# Reviewing a minibinder against a dioxygenase ferredoxin

The target is the ferredoxin component of the naphthalene 1,2-dioxygenase/salicylate 5-hydroxylase systems from Actinomycetota: MTADWVAVATTKELSRRRKLRVELDGVAIALFQAQDRVYAFADLCVHQDRSLSRGTLLHGKVICPGHQWQFDLETGYEADQDRCQPVYPVRVDESGTVYVNPTPRESPLHTGEEARA

The starting binder has 92 residues: GKLSPKEQEVFEEFMQNFMADPEFDEEMIRELKKMRGELLKEFEAFIAKMRKEKPGEREFARHFFEFVERMLRFLKRILRAIKRRLGLHRNQ

Predicted structure:
């Protein structure tokens, strides 16, 4: 039922680059490391398909290089646009292997729990 | 001006956005580190503008993005020129 976790990177790679683009079953995924946590997004921005892995990190958000849409790293929510980028569950094991679950997380717009602004 | 602790954290994020750029090789990164003082002065001017304009967090983020992008383009030109000059010196 639930899709299996897929190993996509190591924390060693992320600690050097902080932003990585990886492929998961033919889908481009952007990985971000911020404040000792790893986040996973669909790489193509919902606005105009710009690569989020080339975005700018600031204060728990990634800023898309296109029109500077600002997605919360925890939720994928962009409050000004009332849109969500798909985000994916991430797990890091004791050896530093980063796993992503290909089933994206439920959008906060449907839960109402992540309205932070 | 003196940066607050929070502003100092933003300066470190500013620096890290350059240090992580894939177009910069190790020599360019070494030269970039030598420019930290100059980059701090540019960042302090940016912060002085932000303190005056008092943008909300979302507007600040847009300003920060634009500033990082402009500085990155400038740094790529400067670091390429410095690398070329140093290569000429070492080869003579």
């Amino acid at each position: 039922m639930t899709a299996d976790w897929v190993a996509v990177a190591t924390t060693k790679e992320l600690s050097r680059r902080r932003k990585l683009r990886v492929e998961l079953d033919g889908v481009a995924i952007a990985l971000f490391q911020a404040q000792d946590r790893v986040y996973a997004f669909a790489d193509l921005c919902v606005h105009q398909d710009r690569s989020l892995s080339r975005g700018t990190l600031l204060h728990g958000k990634v800023i898309c290089p296109g029109h500077q849409w600002q997605f919360d790293l925890e939720t994928g929510y962009e409050a000004d646009q009332d849109r969500c980028q798909p985000v994916y569950p991430v797990r890091v094991d004791e050896s530093g292997t980063v796993y992503v679950n290909p089933t994206p997380r439920e959008s906060p717009l449907h839960t109402g729990e992540e309205a932070r602004a | 001006g003196k940066l607050s602790p929070k502003e100092q954290e933003v300066f470190e994020e500013f620096m890290q956005n350059f240090m992580a750029d894939p177009e910069f090789d190790e020599e360019m990164i070494r030269e970039l580190k030598k420019m930290r003082g100059e980059l701090l002065k540019e960042f302090e001017a940016f912060i002085a503008k932000m303190r005056k304009e008092k943008p909300g967090e979302r507007e600040f983020a847009r300003h920060f993005f634009e500033f990082v992008e402009r500085m990155l383009r400038f740094l790529k030109r400067i670091l390429r020129a410095i690398k070329r000059r140093l290569g000429l010196h070492r080869n003579q």

The site on the target combines strands carrying Thr56, Leu58, Ile63 and Gln68 with basic loop residues (Arg17, Arg18, Arg54) and an acidic pair (Glu78, Asp80). The binder meets it with helices 1 and 3.

Every structure and outcome here reflects a computed view of the interface rather than a laboratory measurement. Each candidate mutates the running best, initially the starting binder, and is carried forward only where stated.

## Asn17 to His, Phe60 to Thr

Should Asn17 to His and Phe60 to Thr be made, recognition of the target is predicted to deteriorate. Binder Asn17 only grazes the target, while Phe60 rests against target Leu58. The smaller threonine may give up that nonpolar cover, but the candidate has no reliable pose to confirm it.

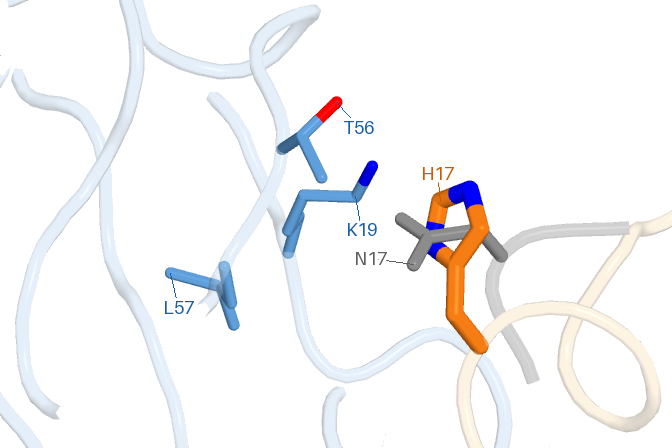
Asn17 to His, with the old side chain gray, the new one orange, and target Lys19, Thr56 and Leu57 blue. These views use one predicted model apiece and draw its polar contacts as dashes; the discussion ignores those that don't recur across predictions.

## Arg58 to Leu, Arg62 to Leu

The variant with Arg58 to Leu and Arg62 to Leu is modelled to engage the target less strongly than the running best. In helix 3, Arg58 forms salt bridges with target Glu78 and Asp80, and Arg62 lies against target Gln68. The new placement is uncertain, but lost charge pairing is a plausible cost.

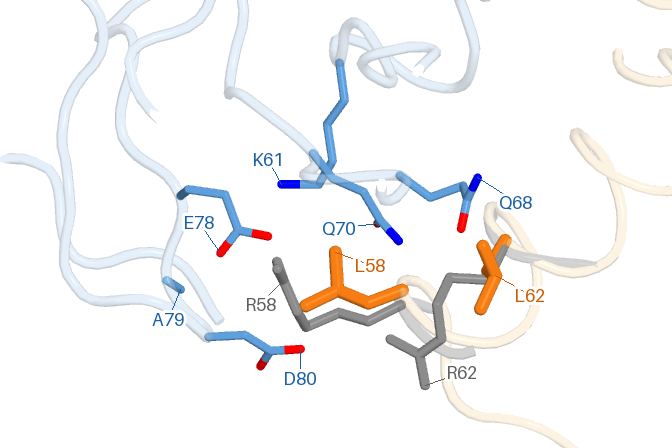
Arg58 to Leu and Arg62 to Leu, overlaid on the earlier pose near target Gln68, Glu78 and Asp80.

## Asn17 to Tyr, Phe65 to Leu

Asn17 to Tyr with Phe65 to Leu produces looser predicted binding than the running best. The binder's Phe65 ring spans target Thr56, Ile63, Pro65 and Gln68. The candidate trims this contact residue while adding bulk to helix 1, and without a dependable pose the cause stays open.

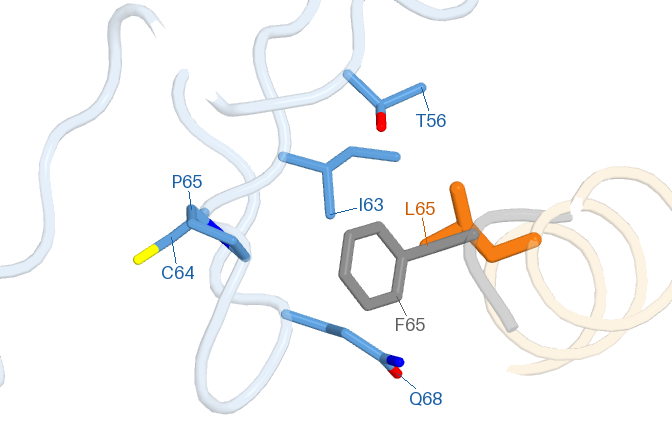
Phe65 to Leu beside target Thr56, Ile63, Pro65 and Gln68.

## Val10 to Glu, Phe64 to Met

Following Val10 to Glu and Phe64 to Met, computed affinity decreases. Binder Val10 touches target His59, and binder Phe64 covers target Thr56 and Leu58. A charge and a flexible chain may serve these packing roles poorly, though the candidate cannot be placed with confidence.

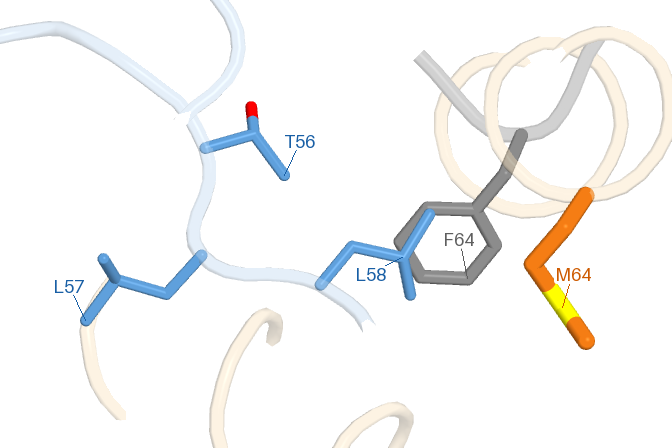
Phe64 to Met beside target Thr56, Leu57 and Leu58.

## Glu13 to Arg, Phe60 to Met

The predicted binding call for Glu13 to Arg with Phe60 to Met is a loss. Both original residues lean on target Leu58. No trustworthy pose emerges, so repulsion from target Arg18 and the missing aromatic ring remain only possible explanations.

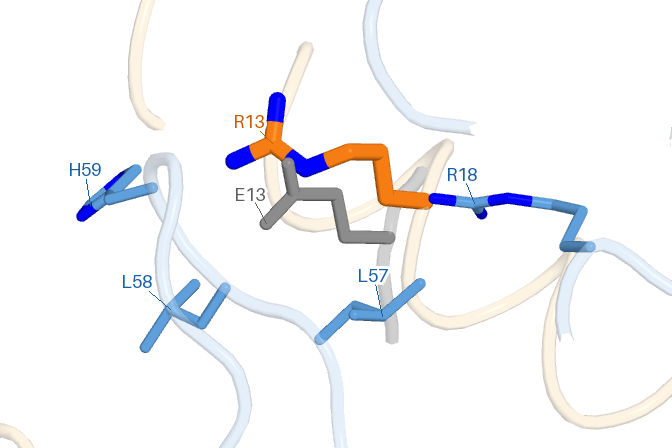
Glu13 to Arg, overlaid on the earlier pose near target Arg18 and Leu58.

## Glu13 to Gln, Ala61 to Phe

The takeaway for Glu13 to Gln with Ala61 to Phe is that predicted binding holds roughly steady. Binder Glu13 contacts target Leu58, while binder Ala61 skims target Leu58, Ile63 and Gln70. With the new pose unresolved, removing a charge and adding a ring could be individually neutral or could cancel out.

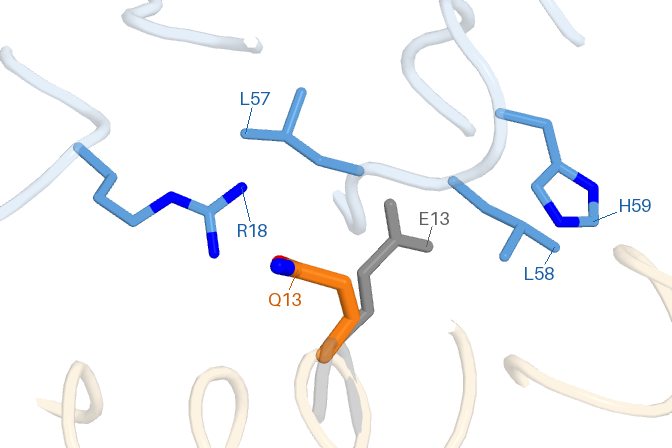
Glu13 to Gln, overlaid on the earlier pose near target Arg18 and Leu58.

## Ala20 to Asp, Phe65 to Ala

Should Ala20 to Asp and Phe65 to Ala be made, recognition is predicted to improve greatly, and this candidate becomes the running best. In helix 1, Ala20 hardly reaches target Arg17. Aspartate instead forms a salt bridge with target Arg18, hydrogen bonds to its backbone, and settles against it and Lys19. An acid suits this basic stretch.

In helix 3, Ala65 keeps target Thr56 and Ile63 but releases Pro65 and Gln68. Elsewhere, binder Glu13 gains a salt bridge to target Arg18 as binder Gln16 loses its hydrogen bond there. Binder Asn17 now meets target Thr56, and binder Asp21 makes a backbone hydrogen bond with target Arg17. The smaller residue at 65 may let the binder seat differently, but neither mutation can take the credit alone.

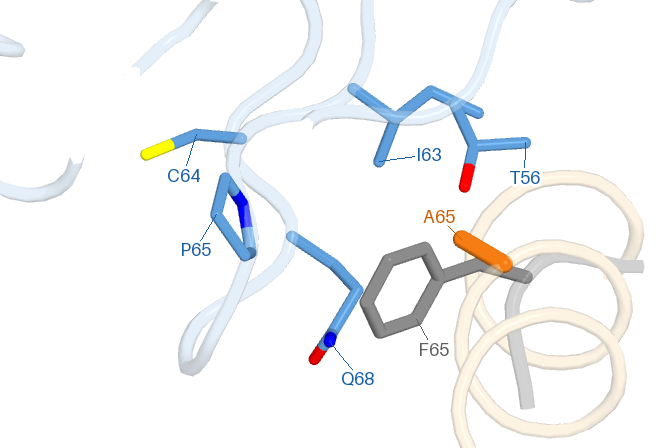
Phe65 to Ala beside target Thr56, Ile63, Pro65 and Gln68.

## Asn17 to Phe, Ala61 to Ser

The variant with Asn17 to Phe and Ala61 to Ser is expected to engage the target far less strongly. Binder Asn17 hydrogen bonds to the backbone of target Leu57, whereas phenylalanine lies on target Gly55 and Thr56 without that bond. Binder Ser61 remains a marginal contact, and binder Ala65 and Val68 lose target Thr56, suggesting that the ring disturbs nearby packing.

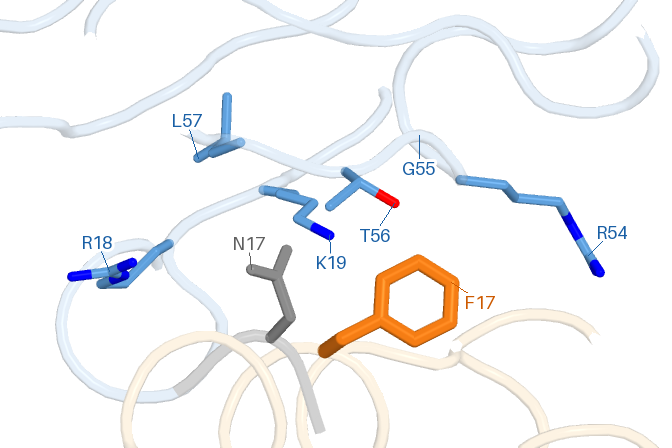
Asn17 to Phe beside target Gly55, Thr56 and Leu57.

## Asn17 to Ala, Lys76 to Trp

Asn17 to Ala with Lys76 to Trp produces much looser modelled binding. Tryptophan removes a positive charge near target Arg54 but finds no stable contact. Alanine drops the bond to target Leu57, and binder Ala65 and Val68 again leave target Thr56. Since small and large replacements share these losses, asparagine's polar amide probably matters more than size alone.

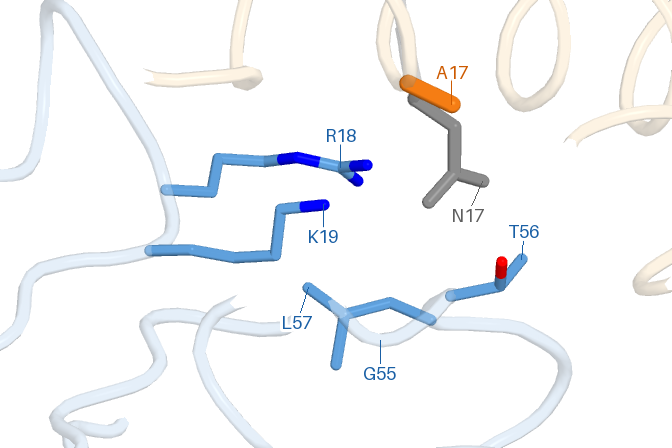
Asn17 to Ala beside target Arg18, Lys19, Thr56 and Leu57.

## Phe64 to Asp, Glu69 to Arg

Following Phe64 to Asp and Glu69 to Arg, predicted affinity decreases sharply. Aspartate abandons target Thr56 and Leu58, as might be expected of a charge facing a largely nonpolar patch. Arginine touches target Gln68 but lacks glutamate's hydrogen bond to it and contact with target Pro65. The binder shifts, with its Asn17 now bonding to target Lys19 and its Arg58 leaving target Gln70.

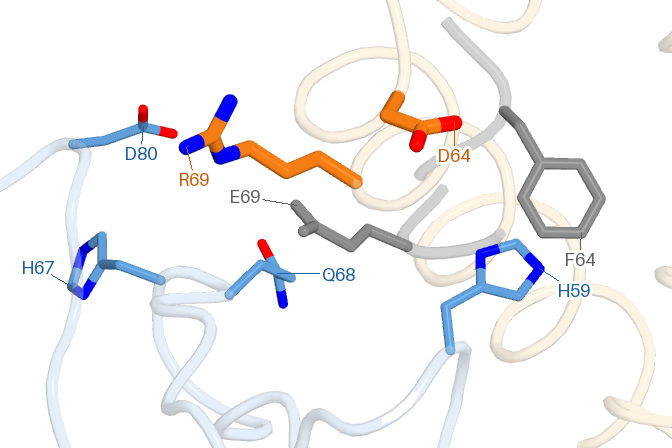
Glu69 to Arg and Phe64 to Asp, with the old binder overlaid on the new pose and target His59, His67, Gln68 and Asp80 drawn.

## Arg58 to Gln, Phe64 to Thr

The computed binding call for Arg58 to Gln with Phe64 to Thr is a large loss. Glutamine cannot reproduce the salt bridges to target Glu78 and Asp80, and threonine offers less surface to target Thr56 and Leu58. Either could be responsible, as no reliable arrangement is found.

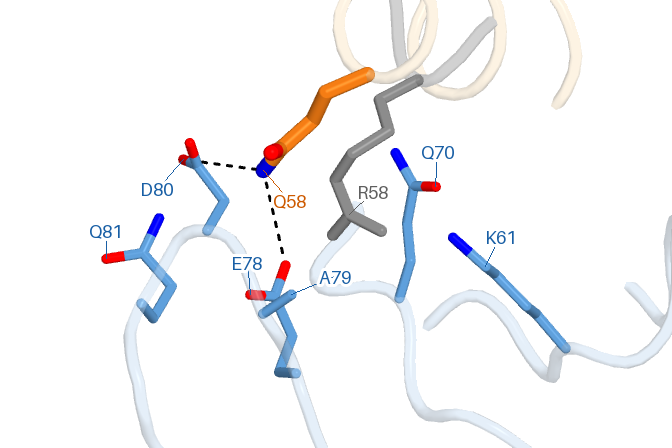
Arg58 to Gln near target Gln70, Glu78 and Asp80.

## Ala61 to Tyr, Phe64 to Tyr

The takeaway for Ala61 to Tyr with Phe64 to Tyr is that predicted binding deteriorates severely. Binder Tyr61 reaches target Leu58, Lys61, Ile63 and Gln70 and hydrogen bonds to His59, while binder Tyr64 keeps its predecessor's partners. However, binder Phe60 loses target Leu58, and binder Arg58 no longer rests against target Gln70. Crowding is possible, but the contacts do not readily explain so large a drop.

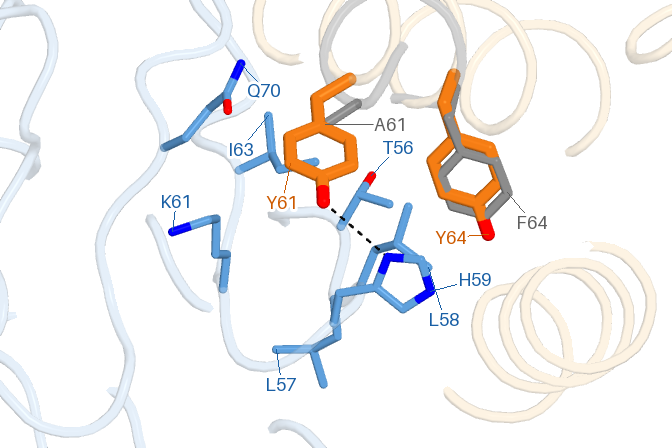
Ala61 to Tyr and Phe64 to Tyr beside target Thr56, Leu58, His59 and Ile63.

## Asp20 to Trp, Pro22 to Asp

Should Asp20 to Trp and Pro22 to Asp be made, recognition is expected to deteriorate greatly. Tryptophan lies against target Arg17 and Arg18 but forfeits aspartate's salt bridge and hydrogen bond. In the binder's loop, Asp22 makes only glancing contact, while Asp21 and Phe24 lose their backbone hydrogen bonds with target Arg17. Bulk seems a poor substitute for this polar network.

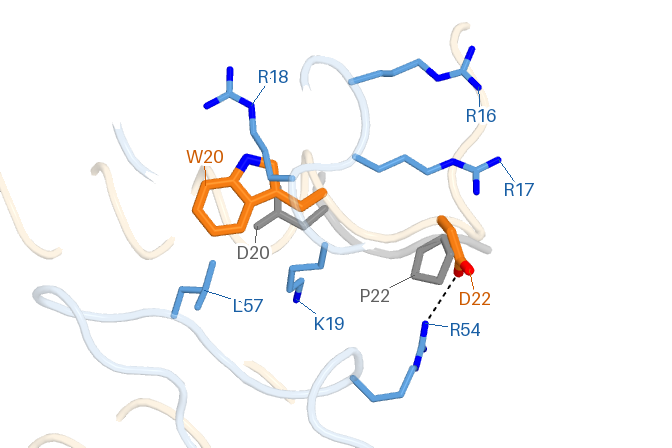
Asp20 to Trp and Pro22 to Asp near target Arg17, Arg18 and Arg54.

## Arg58 to Asp, Ala65 to Leu

The variant with Arg58 to Asp and Ala65 to Leu is predicted to engage the target far less strongly. Aspartate could repel target Glu78 and Asp80, and leucine could crowd target Thr56 and Ile63. Both ideas rest on the old contacts, because the new pose is uncertain.

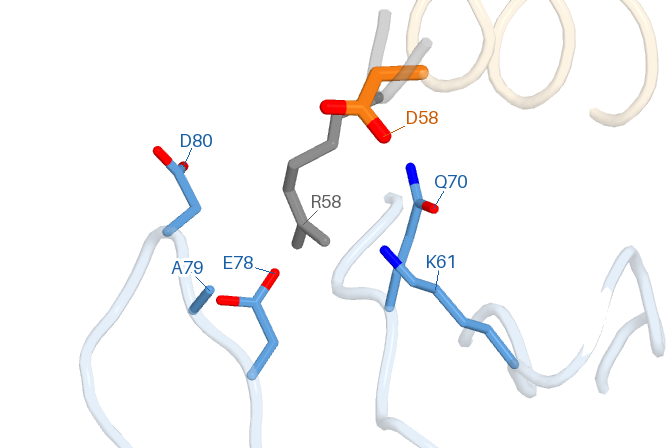
Arg58 to Asp near target Gln70, Glu78 and Asp80.

## Glu23 to Asp, Glu66 to Arg

Glu23 to Asp with Glu66 to Arg produces tighter predicted binding, and both are carried into the running best. In the binder's loop, Glu23 only brushes target Arg54, whereas the shorter aspartate forms a salt bridge with it. In helix 3, Arg66 retains glutamate's contact with target Gln68 and adds a hydrogen bond. Either or both of these polar pairings may account for the gain.

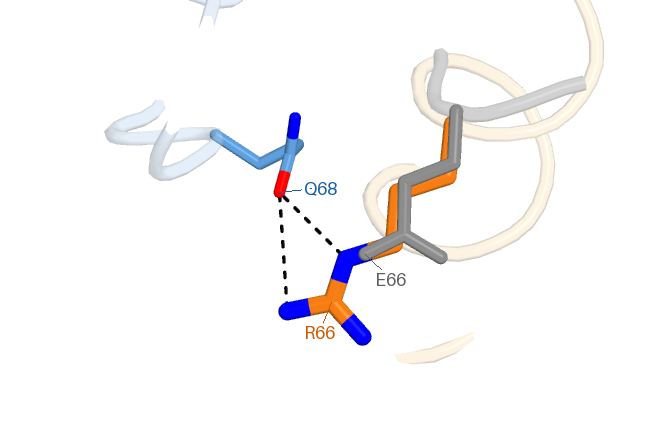
Glu66 to Arg beside target Gln68.

## Asp20 to Leu, Arg66 to Met

Following Asp20 to Leu and Arg66 to Met, modelled affinity decreases steeply. The replacements still touch target Arg18 and Gln68, respectively, but make no polar bonds to them. Binder Asp21 also loses its backbone bond with target Arg17, and binder Arg62 its salt bridge to target Asp80. Packing alone again appears insufficient.

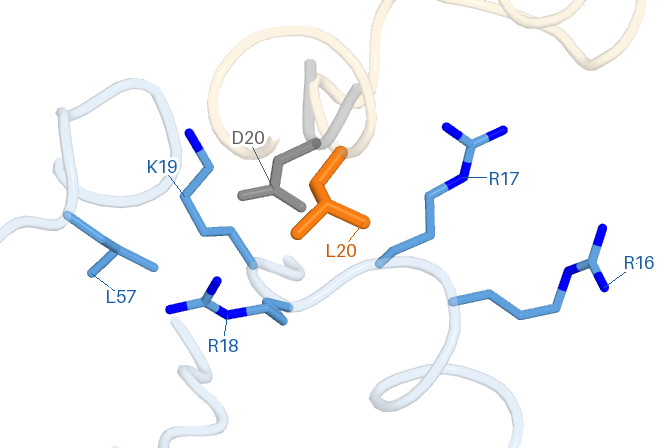
Asp20 to Leu beside target Arg17, Arg18 and Lys19.

## Pro22 to Ala, Phe24 to Leu

The predicted binding call for Pro22 to Ala with Phe24 to Leu is a heavy loss. Binder Pro22 scarcely meets the target, and Phe24 makes a backbone bond with target Arg17 that leucine could in principle keep. The contacts offer no explanation, and an altered loop shape is conjecture without a credible pose.

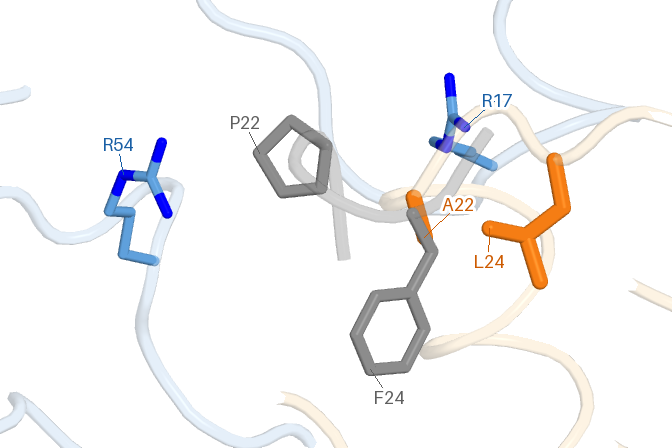
Phe24 to Leu and Pro22 to Ala, overlaid on the earlier pose near target Arg17 and Arg54.

## Pro22 to Glu, Glu27 to Val

The takeaway for Pro22 to Glu with Glu27 to Val is that computed binding stays about level. Binder Glu22 gains a salt bridge to target Arg54, while position 27 in helix 2 makes no lasting contact either way. The bridge may add little because binder Asp23 already pairs with that arginine. Proline itself appears dispensable.

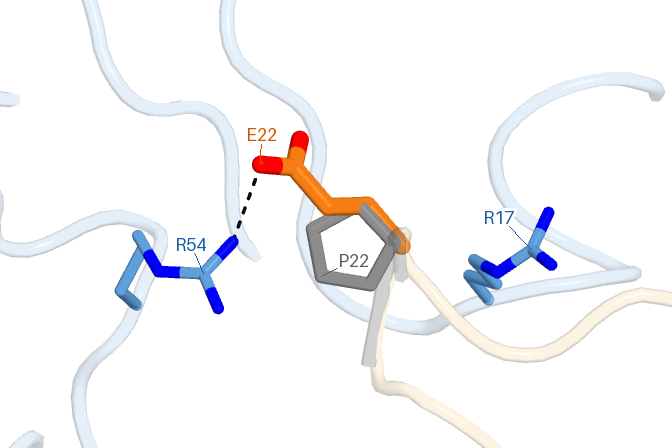
Pro22 to Glu beside target Arg17 and Arg54.

## The overall best and what the target wants

The overall best combines Ala20 to Asp, Glu23 to Asp, Phe65 to Ala and Glu66 to Arg. Its interface is confidently modelled, and its predicted binding far exceeds that of the start.

Its sequence is: GKLSPKEQEVFEEFMQNFMDDPDFDEEMIRELKKMRGELLKEFEAFIAKMRKEKPGEREFARHFARFVERMLRFLKRILRAIKRRLGLHRNQ

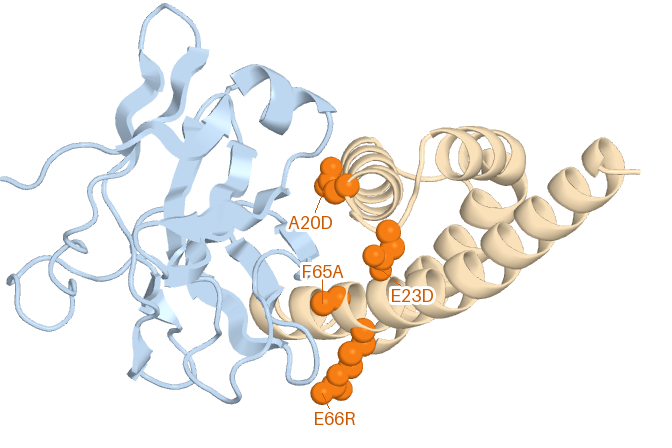
The final complex, with the target pale blue, the binder pale orange, and side chains that differ from the start as orange spheres.

The predictions favor matching each part of the site chemically, although paired mutations leave individual contributions uncertain. Acids at binder positions 13 and 20 face target Arg18, aspartate at 23 faces target Arg54, and arginines at 58 and 62 meet the target's acidic pair. Binder Asn17 bonds to the backbone of target Leu57, while binder Arg66 and Glu69 bond to target Gln68. Over target Thr56, Leu58 and Ile63, the favored binder arrangement is phenylalanine at 60 and 64 with alanine at 65.

The predictions disfavor nonpolar replacements at binder positions 17 and 20, removing the positive charge at 58, and small polar residues at 60 or 64. They also caution against bulk that adds contacts while displacing existing ones.